The nanobody covered a patch of a sugar nucleotide-binding protein from Nitrospira sp. made up of a helix, the loop after it and a short strand.

Target sequence: MLPSLYPKATIVRTSLLYDLRTPNGATARLIRAIETDEPYTLFTDEYRCPMWMENLAEVLLKLAGKDYGGILNLGGPEHLNRWDLGMKLLQHFGIAPTPNIQEGTIEESNLIRPPDLTIDSSLAQQLLQTPLLSLEEAQQDAAP

Starting nanobody: EVQLVESGGGLVQAGGSLRLSCVASGINIDDDMMAWYRQPPGNERDWVATIYRGLLFYADSVKGRFTVSRDNAKNTLYLQMNSLEPEDTATYYCWDKAHKIWGQGTLVTVSS

Predicted starting complex, target first:
């Protein structure tokens, strides 16, 4: 057993994750709602620092070689609301939003959600040489 | 009064081009999600293209031939239709998502 496992553990905080090769997670649910014509709302006042899953995977591999314990924020460099991110990902996959996909606000809903989970990833930038990619940069890297 | 008015339809030979306009009055279309739909004779209304700010979406059947654009100063949505085919024959409608309004349509007929 590794007796130092818990004292040196790293807790990674991520923001909203996205995939560019196949729809996954929230993007898959959005596309499903388009396909089924079911009501679906994305919030214009819900901000995140979205990060490409493959970028996160590379960063995590680099982090495994470091002797760091504690909390580390890993998010993309952009501050985007869920509606605008959704539209950008739909364009990436060549899928148009249908009328059942609605804009909304957390403020007007009965949901309890953090409206802004902007995270500061500057410590990760100092520890690692792997860049945290914007959506556009990730799209360029994902291109064949 | 809030309305959308399409124009620019007509008769064109296969391989030709047309530019449709959709002029909005009573509303500002800046940043609105707007779309073109078409209804072929005897058929249901089909989605053609959507614009949302800088994002453009196209149906597979028109991709590479049609271009949607917007001129905010003229409060006008456009559809440039190139390499027209007889299958493009339809009444074309513009739609504004935020205001939930449709235009009255403009007929496009593509002859072989």
């Amino acid at each position: 057993m590794l007796p130092s496992l818990y004292p040196k553990a790293t807790i990674v905080r991520t923001s909203l994750l996205y995939d560019l090769r196949t729809p996954n997670g929230a993007t898959a649910r959005l596309i499903r709602a388009i396909e089924t014509d079911e009501p679906y709302t994305l919030f214009t006042d819900e901000y995140r620092c979205p990060m490409w899953m493959e970028n996160l995977a590379e960063v995590l591999l680099k982090l495994a070689g470091k002797d760091y314990g504690g909390i580390l924020n890993l998010g993309g460099p952009e501050h985007l609301n869920r509606w605008d991110l959704g539209m950008k990902l739909l364009q990436h996959f060549g899928i148009a939003p249908t009328p059942n996909i609605q804009e909304g606000t957390i403020e007007e809903s009965n949901l309890i959600r953090p409206p802004d989970l902007t995270i500061d990833s500057s410590l990760a930038q100092q520890l690692l040489q792997t860049p945290l990619l914007s959506l556009e940069e990730a799209q360029q890297d994902a291109a064949p | 009064e809030v309305q959308l008015v399409e124009s620019g339809g007509g008769l064109v030979q296969a391989g030709g081009s047309l530019r449709l306009s959709c002029v909005a009055s009573g509303i500002n279309i800046d940043d609105d999600m707007m779309a073109w739909y078409r209804q072929p004779p005897g058929n249901e209304r089909d989605w053609v293209a959507t614009i949302y700010r800088g994002l453009l979406f196209y149906a597979d059947s028109v991709k590479g031939r049609f271009t949607v654009s917007r001129d905010n100063a003229k409060n006008t949505l456009y559809l440039q239709m190139n390499s027209l085919e007889p299958e493009d024959t339809a009444t074309y409608y513009c739609w504004d998502k935020a205001h939930k309004i449709w235009g009255q349509g403009t007929l496009v007929t593509v002859s072989s």

Positions are numbered sequentially along each chain, not by an antibody scheme. All structures and effects came from comparing computed models of the complex, and none was measured.

At the start, the binder's CDR2 lay against the helix, from target Trp83 to Gln91, and reached into the loop. Binder Met33, Trp47 and Trp95 also touched the loop, at Pro97, Ala96 and Pro99 respectively. This design was the first baseline, and each variant was built on and compared with the baseline of the time.

The first substitution was R53K, in CDR2, where the arginine formed a salt bridge with target Asp84. Predicted binding improved, and Lys53 was carried forward. Lysine made the same bridge, so the contacts did not explain its advantage.

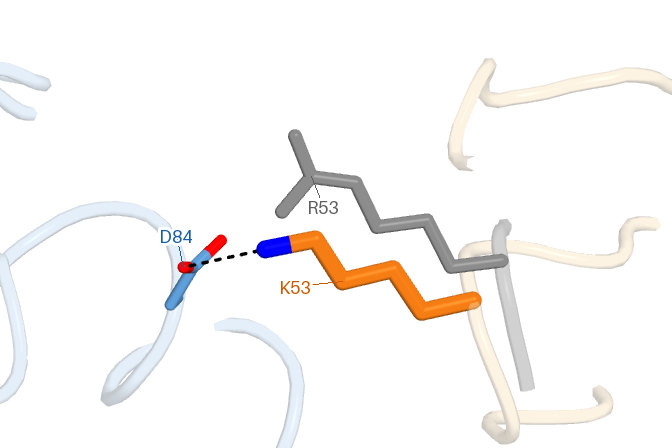
R53K beside target Asp84, with the old side chain in gray, the new one in orange and the target in blue. The close-ups each come from a single predicted structure, whose polar contacts are dashed; the text goes by what most predictions agree on, which may be fewer bonds.

Y52F changed a CDR2 tyrosine that hydrogen-bonded to target Trp83 and Asp84 and rested against Trp83 and Met87. The result was a predicted loss, so tyrosine stayed. Phenylalanine kept the ring contacts but neither hydrogen bond, which suggested that the hydroxyl mattered.

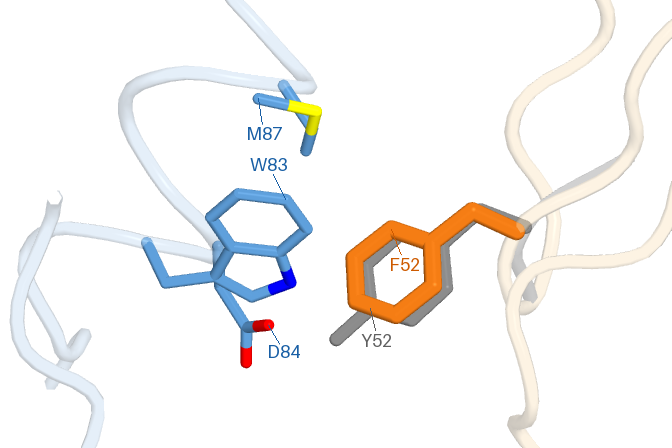
Y52F with target Trp83, Asp84 and Met87.

Y52W replaced the same tyrosine, together with L56S at a CDR2 leucine that only grazed target Gln91 in this baseline. Predicted affinity fell sharply, and both were dropped. Ser56 made a backbone hydrogen bond to Gln91, while Trp52 touched Trp83, Asp84 and Met87 without hydrogen bonding. Losing the tyrosine's bonds probably hurt again, though the serine may have contributed.

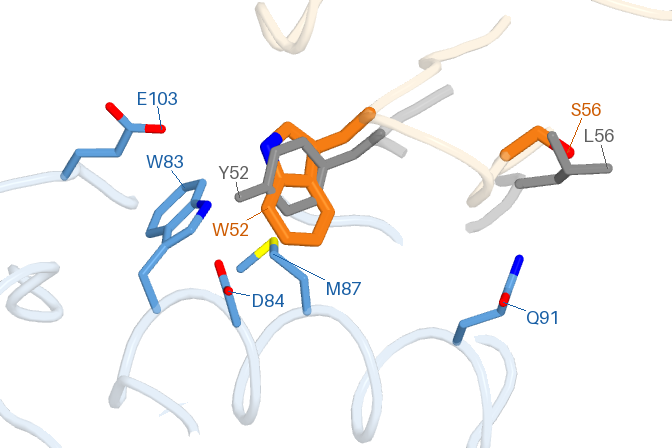
Y52W and L56S with target Trp83, Asp84, Met87, Gln91 and Glu103.

L56Y and F57W were tried together. Beside the lightly engaged Leu56, binder Phe57 lay against target Leu90, Gln91, Ile95, Ala96 and Pro97. The pair gave a predicted gain and entered the baseline. Tyr56 bonded to Gln91 through its backbone, and Trp57 added contact with Met87 and a hydrogen bond to the Ile95 backbone. An indole offers both a broad face and an NH donor, which plausibly suited this junction of helix and loop, but the variant did not separate the substitutions.

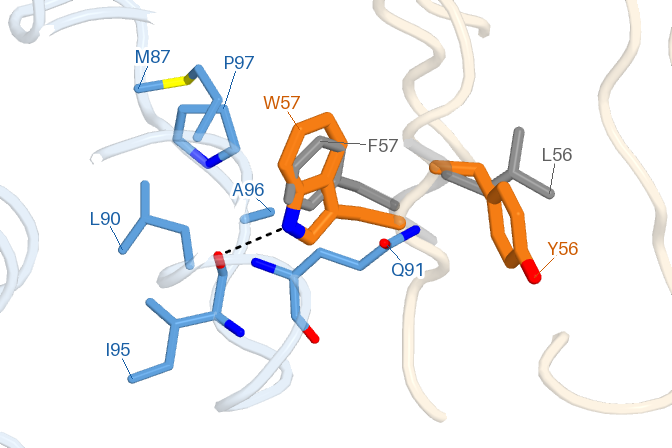
L56Y and F57W with target Met87, Leu90, Gln91, Ile95, Ala96 and Pro97.

L55S altered the CDR2 leucine that spanned target Met87, Lys88 and Gln91. By the model, this variant was much less likely to bind, and it was discarded. Serine reached only Gln91. Lysine and glutamine have nonpolar stems, and leucine probably covered these along with the methionine.

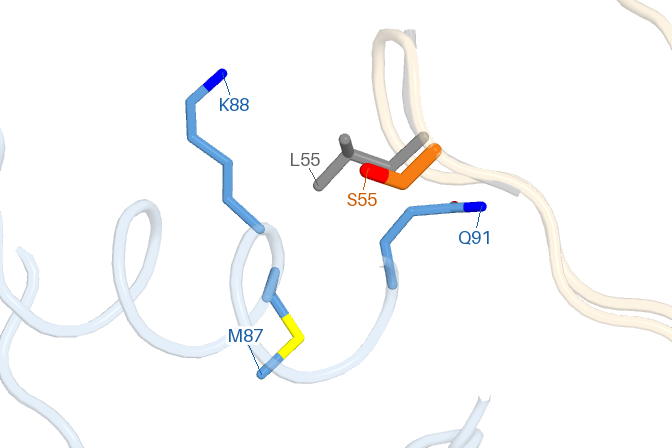
L55S with target Met87, Lys88 and Gln91.

K53N replaced the binder lysine paired with target Asp84. Predicted binding was reduced, and lysine was retained. The shorter, neutral asparagine hardly reached Asp84, so the missing salt bridge was the likely cause.

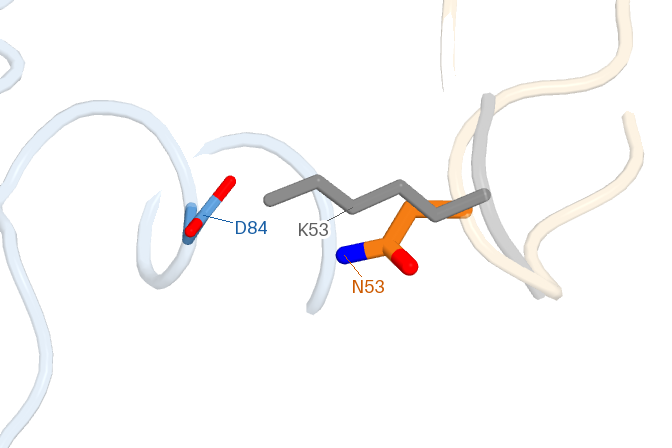
K53N with target Asp84.

In CDR1, M33L changed a methionine touching target Trp83, Met87 and Pro97. Predicted affinity was essentially unchanged, so the baseline kept methionine. Leucine only brushed those three residues, suggesting that close contact here was not critical.

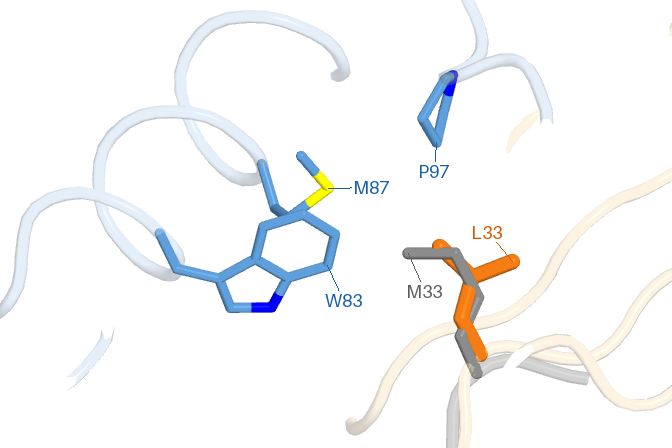
M33L with target Trp83, Met87 and Pro97.

K53W and Y56G replaced the binder residues that formed the salt bridge to Asp84 and the backbone bond to Gln91. A large predicted loss ruled the pair out. The model could not place this nanobody reliably, leaving no contacts to interpret. Removing the charge and loosening CDR2 with glycine could both have contributed.

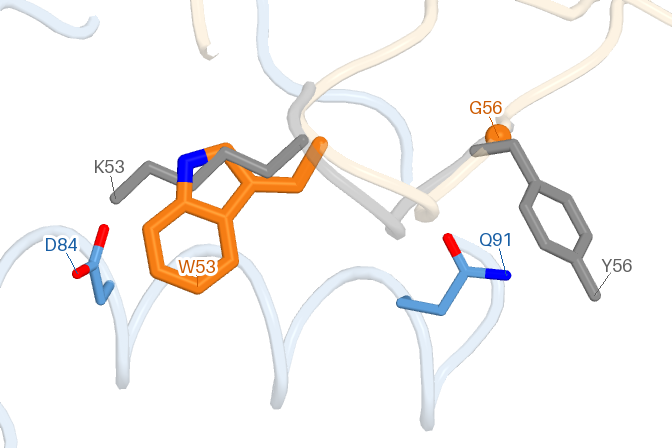
K53W and Y56G with target Asp84 and Gln91.

In CDR3, K97N was combined with A98K. Binder Lys97 hydrogen-bonded to the backbone of target Pro99 and Ile101, while Ala98 had no consistent contact. Predicted affinity rose, and both joined the baseline. Asn97 kept the Ile101 bond and bonded to Gln102 through both its backbone and side chain. Lys98 lay against target Glu103, and binder Lys100 now met Gln102. Broader engagement of the strand probably helped, though neither substitution could be credited alone.

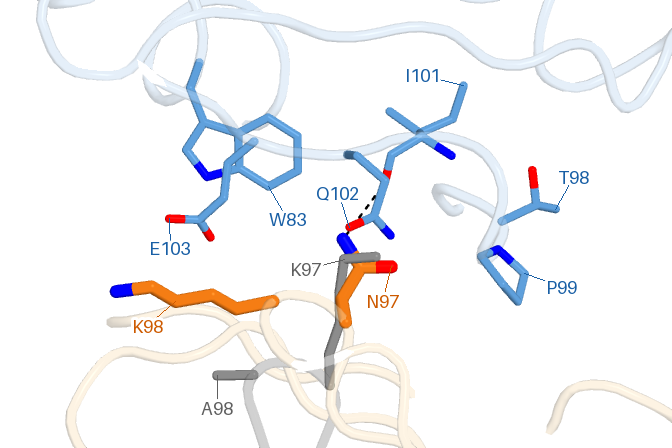
K97N and A98K with target Trp83, Thr98, Pro99, Ile101, Gln102 and Glu103.

K53E and K98P changed the binder lysines facing target Asp84 and Glu103. Predicted binding was greatly reduced, and both lysines stayed. Pro98 still touched Glu103, but Glu53 put a negative charge next to Asp84. Repulsion was a likely cause, possibly compounded by proline constraining CDR3.

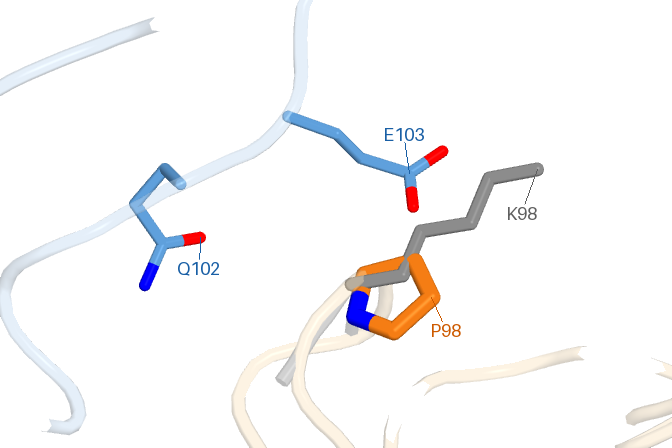
K98P with target Gln102 and Glu103.

K53Y put an aromatic ring in place of the Asp84 bridging partner. The model rated it less likely to bind, and it was set aside. Tyrosine found no lasting target contact, suggesting that bulk could not stand in for positive charge.

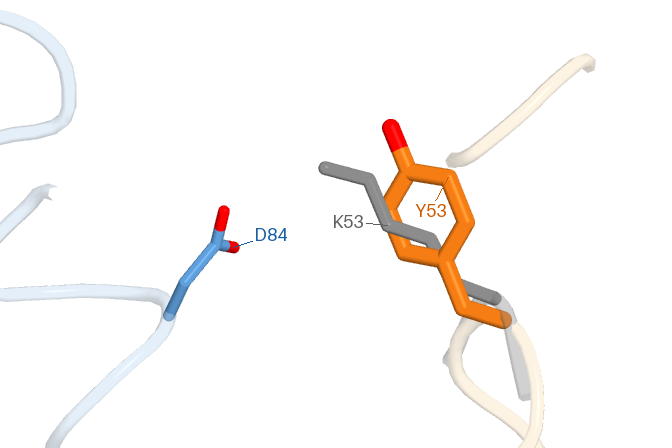
K53Y with target Asp84.

N97S and K100R changed the CDR3 asparagine bonded to target Ile101 and Gln102 and the lysine resting on Gln102. Predicted binding held about level, and the baseline stood. Arg100 kept its contact, whereas Ser97 lost the hydrogen bonds and only skimmed Trp83 and Ile101. Either those bonds contributed little or arginine made up for them.

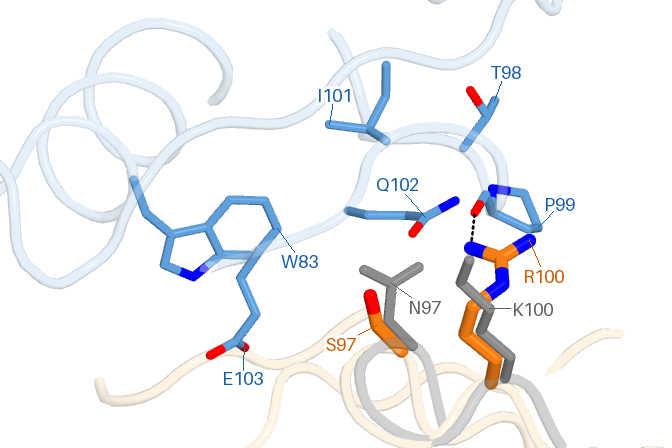
N97S and K100R with target Trp83, Thr98, Pro99, Ile101, Gln102 and Glu103.

Y56L restored the original leucine where the binder's backbone bonded to target Gln91. There was no clear predicted gain or loss, so Tyr56 remained. Leucine made the same bond, which needs no particular side chain. This pointed to Trp57 as the likelier source of the earlier paired gain.

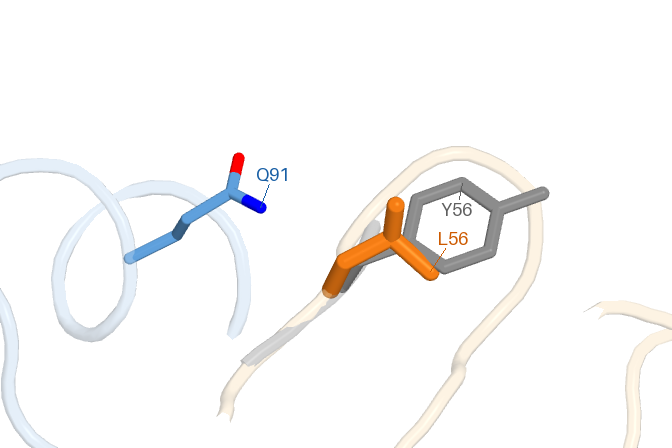
Y56L with target Gln91.

L55A shortened the binder leucine lying across target Met87, Lys88 and Gln91. Predicted affinity dropped steeply, and leucine was kept. Alanine touched only Gln91, and neighboring Tyr56 lost its backbone bond. Since nonpolar alanine failed as serine had, the position seemed to need leucine's reach.

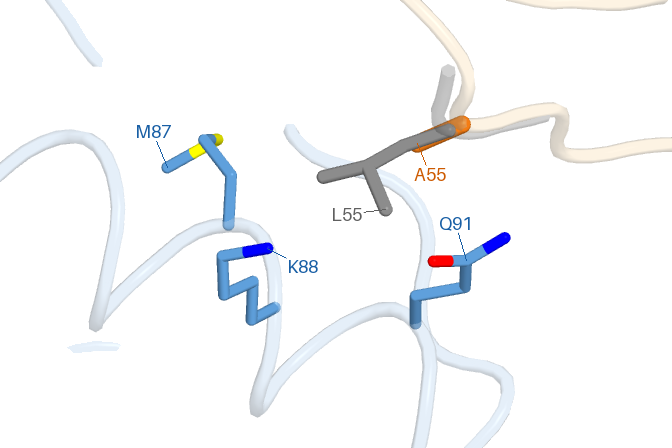
L55A with target Met87, Lys88 and Gln91.

M33S and L55V changed two binder residues that both touched target Met87, the first also meeting Trp83 and Pro97 and the second Lys88 and Gln91. The variant was far less likely to bind, by the model, and was not kept. Its binding orientation was too uncertain to give contacts. Shrinking both side chains may have removed too much hydrophobic surface.

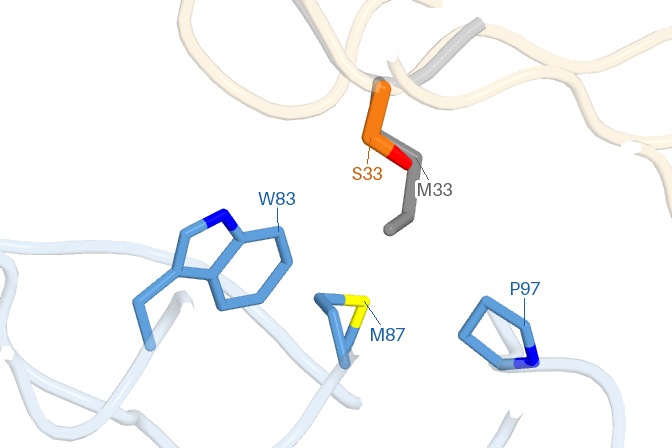
M33S with target Trp83, Met87 and Pro97.

M33L was tried again on the baseline with the altered CDR3, where methionine still touched target Trp83, Met87 and Pro97. It produced a predicted gain and was adopted. Leucine now sat against Trp83 and Pro97. The CDR3 substitutions may have let it settle better, although the contacts alone did not explain why it surpassed methionine.

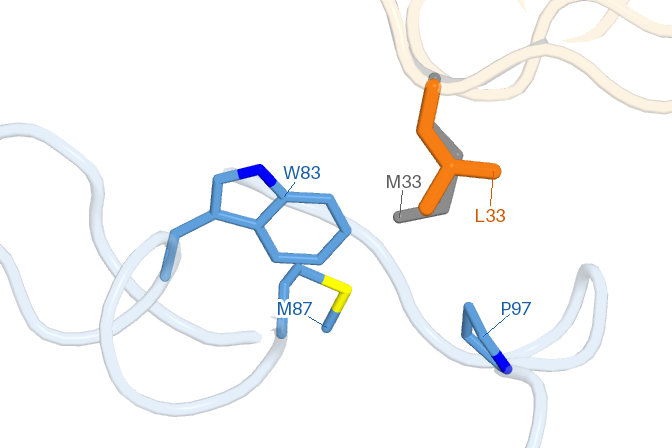
M33L with target Trp83, Met87 and Pro97.

L33E and L55T replaced the binder leucines covering target Trp83 and Pro97, and Met87, Lys88 and Gln91, respectively. The predicted loss was large, and both leucines stayed. Glu33 touched only Pro97, Thr55 contacted and hydrogen-bonded to Gln91 alone, and Tyr56 lost its backbone bond. Binder Thr50 gained contact with Pro97, and Asn97 and Lys100 bonded to the Glu103 backbone, but these additions apparently could not replace the lost nonpolar cover.

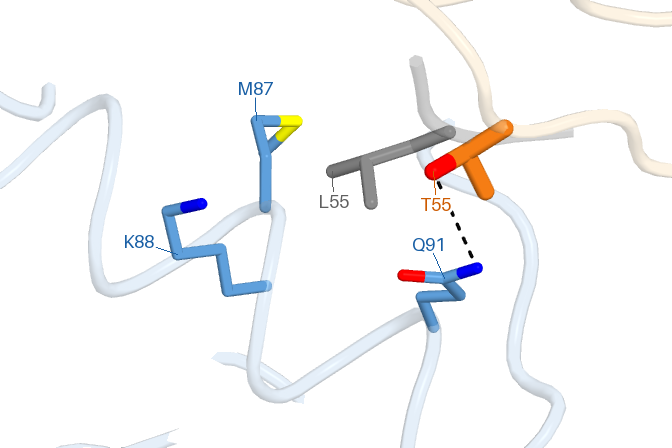
L55T with target Met87, Lys88 and Gln91.

The best design overall carried M33L, R53K, L56Y, F57W, K97N and A98K. Its predicted binding was much improved over the start, and its interface was modelled with confidence.

Final nanobody: EVQLVESGGGLVQAGGSLRLSCVASGINIDDDLMAWYRQPPGNERDWVATIYKGLYWYADSVKGRFTVSRDNAKNTLYLQMNSLEPEDTATYYCWDNKHKIWGQGTLVTVSS

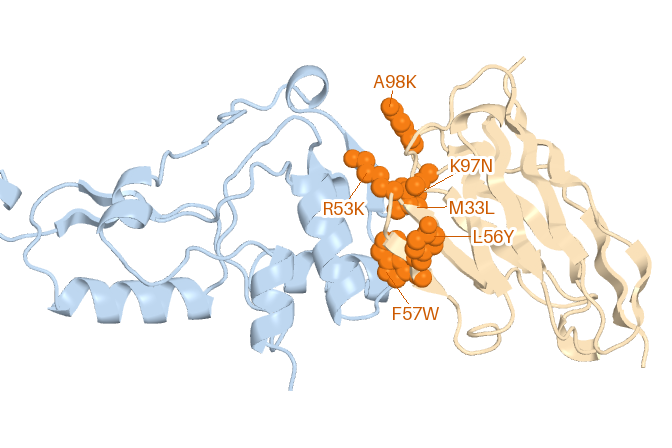
The final complex, with the target in pale blue, the binder in pale orange and the side chains that differ from the start as orange spheres.

Against this target, the predictions favored a CDR2 closely matched to the helix. That meant tyrosine at binder position 52 to hydrogen-bond with Trp83 and Asp84, a positive residue at 53, preferably lysine, to pair with Asp84, and leucine at 55 to cover Met87, Lys88 and Gln91. Tryptophan at 57 appeared to suit the junction with the loop, while position 56 accepted either tyrosine or leucine.

Around that core, the model favored leucine at 33 against Trp83 and Pro97, once Asn97 and Lys98 were in place along the target's strand. Binder Trp47, Tyr37 and Trp95 met target Ala96 and Pro99 in the final model but were never varied. The predictions argued against losing the hydroxyl at 52, putting a neutral or acidic residue opposite Asp84, or using a smaller side chain at 55, where every such variant brought a large predicted loss.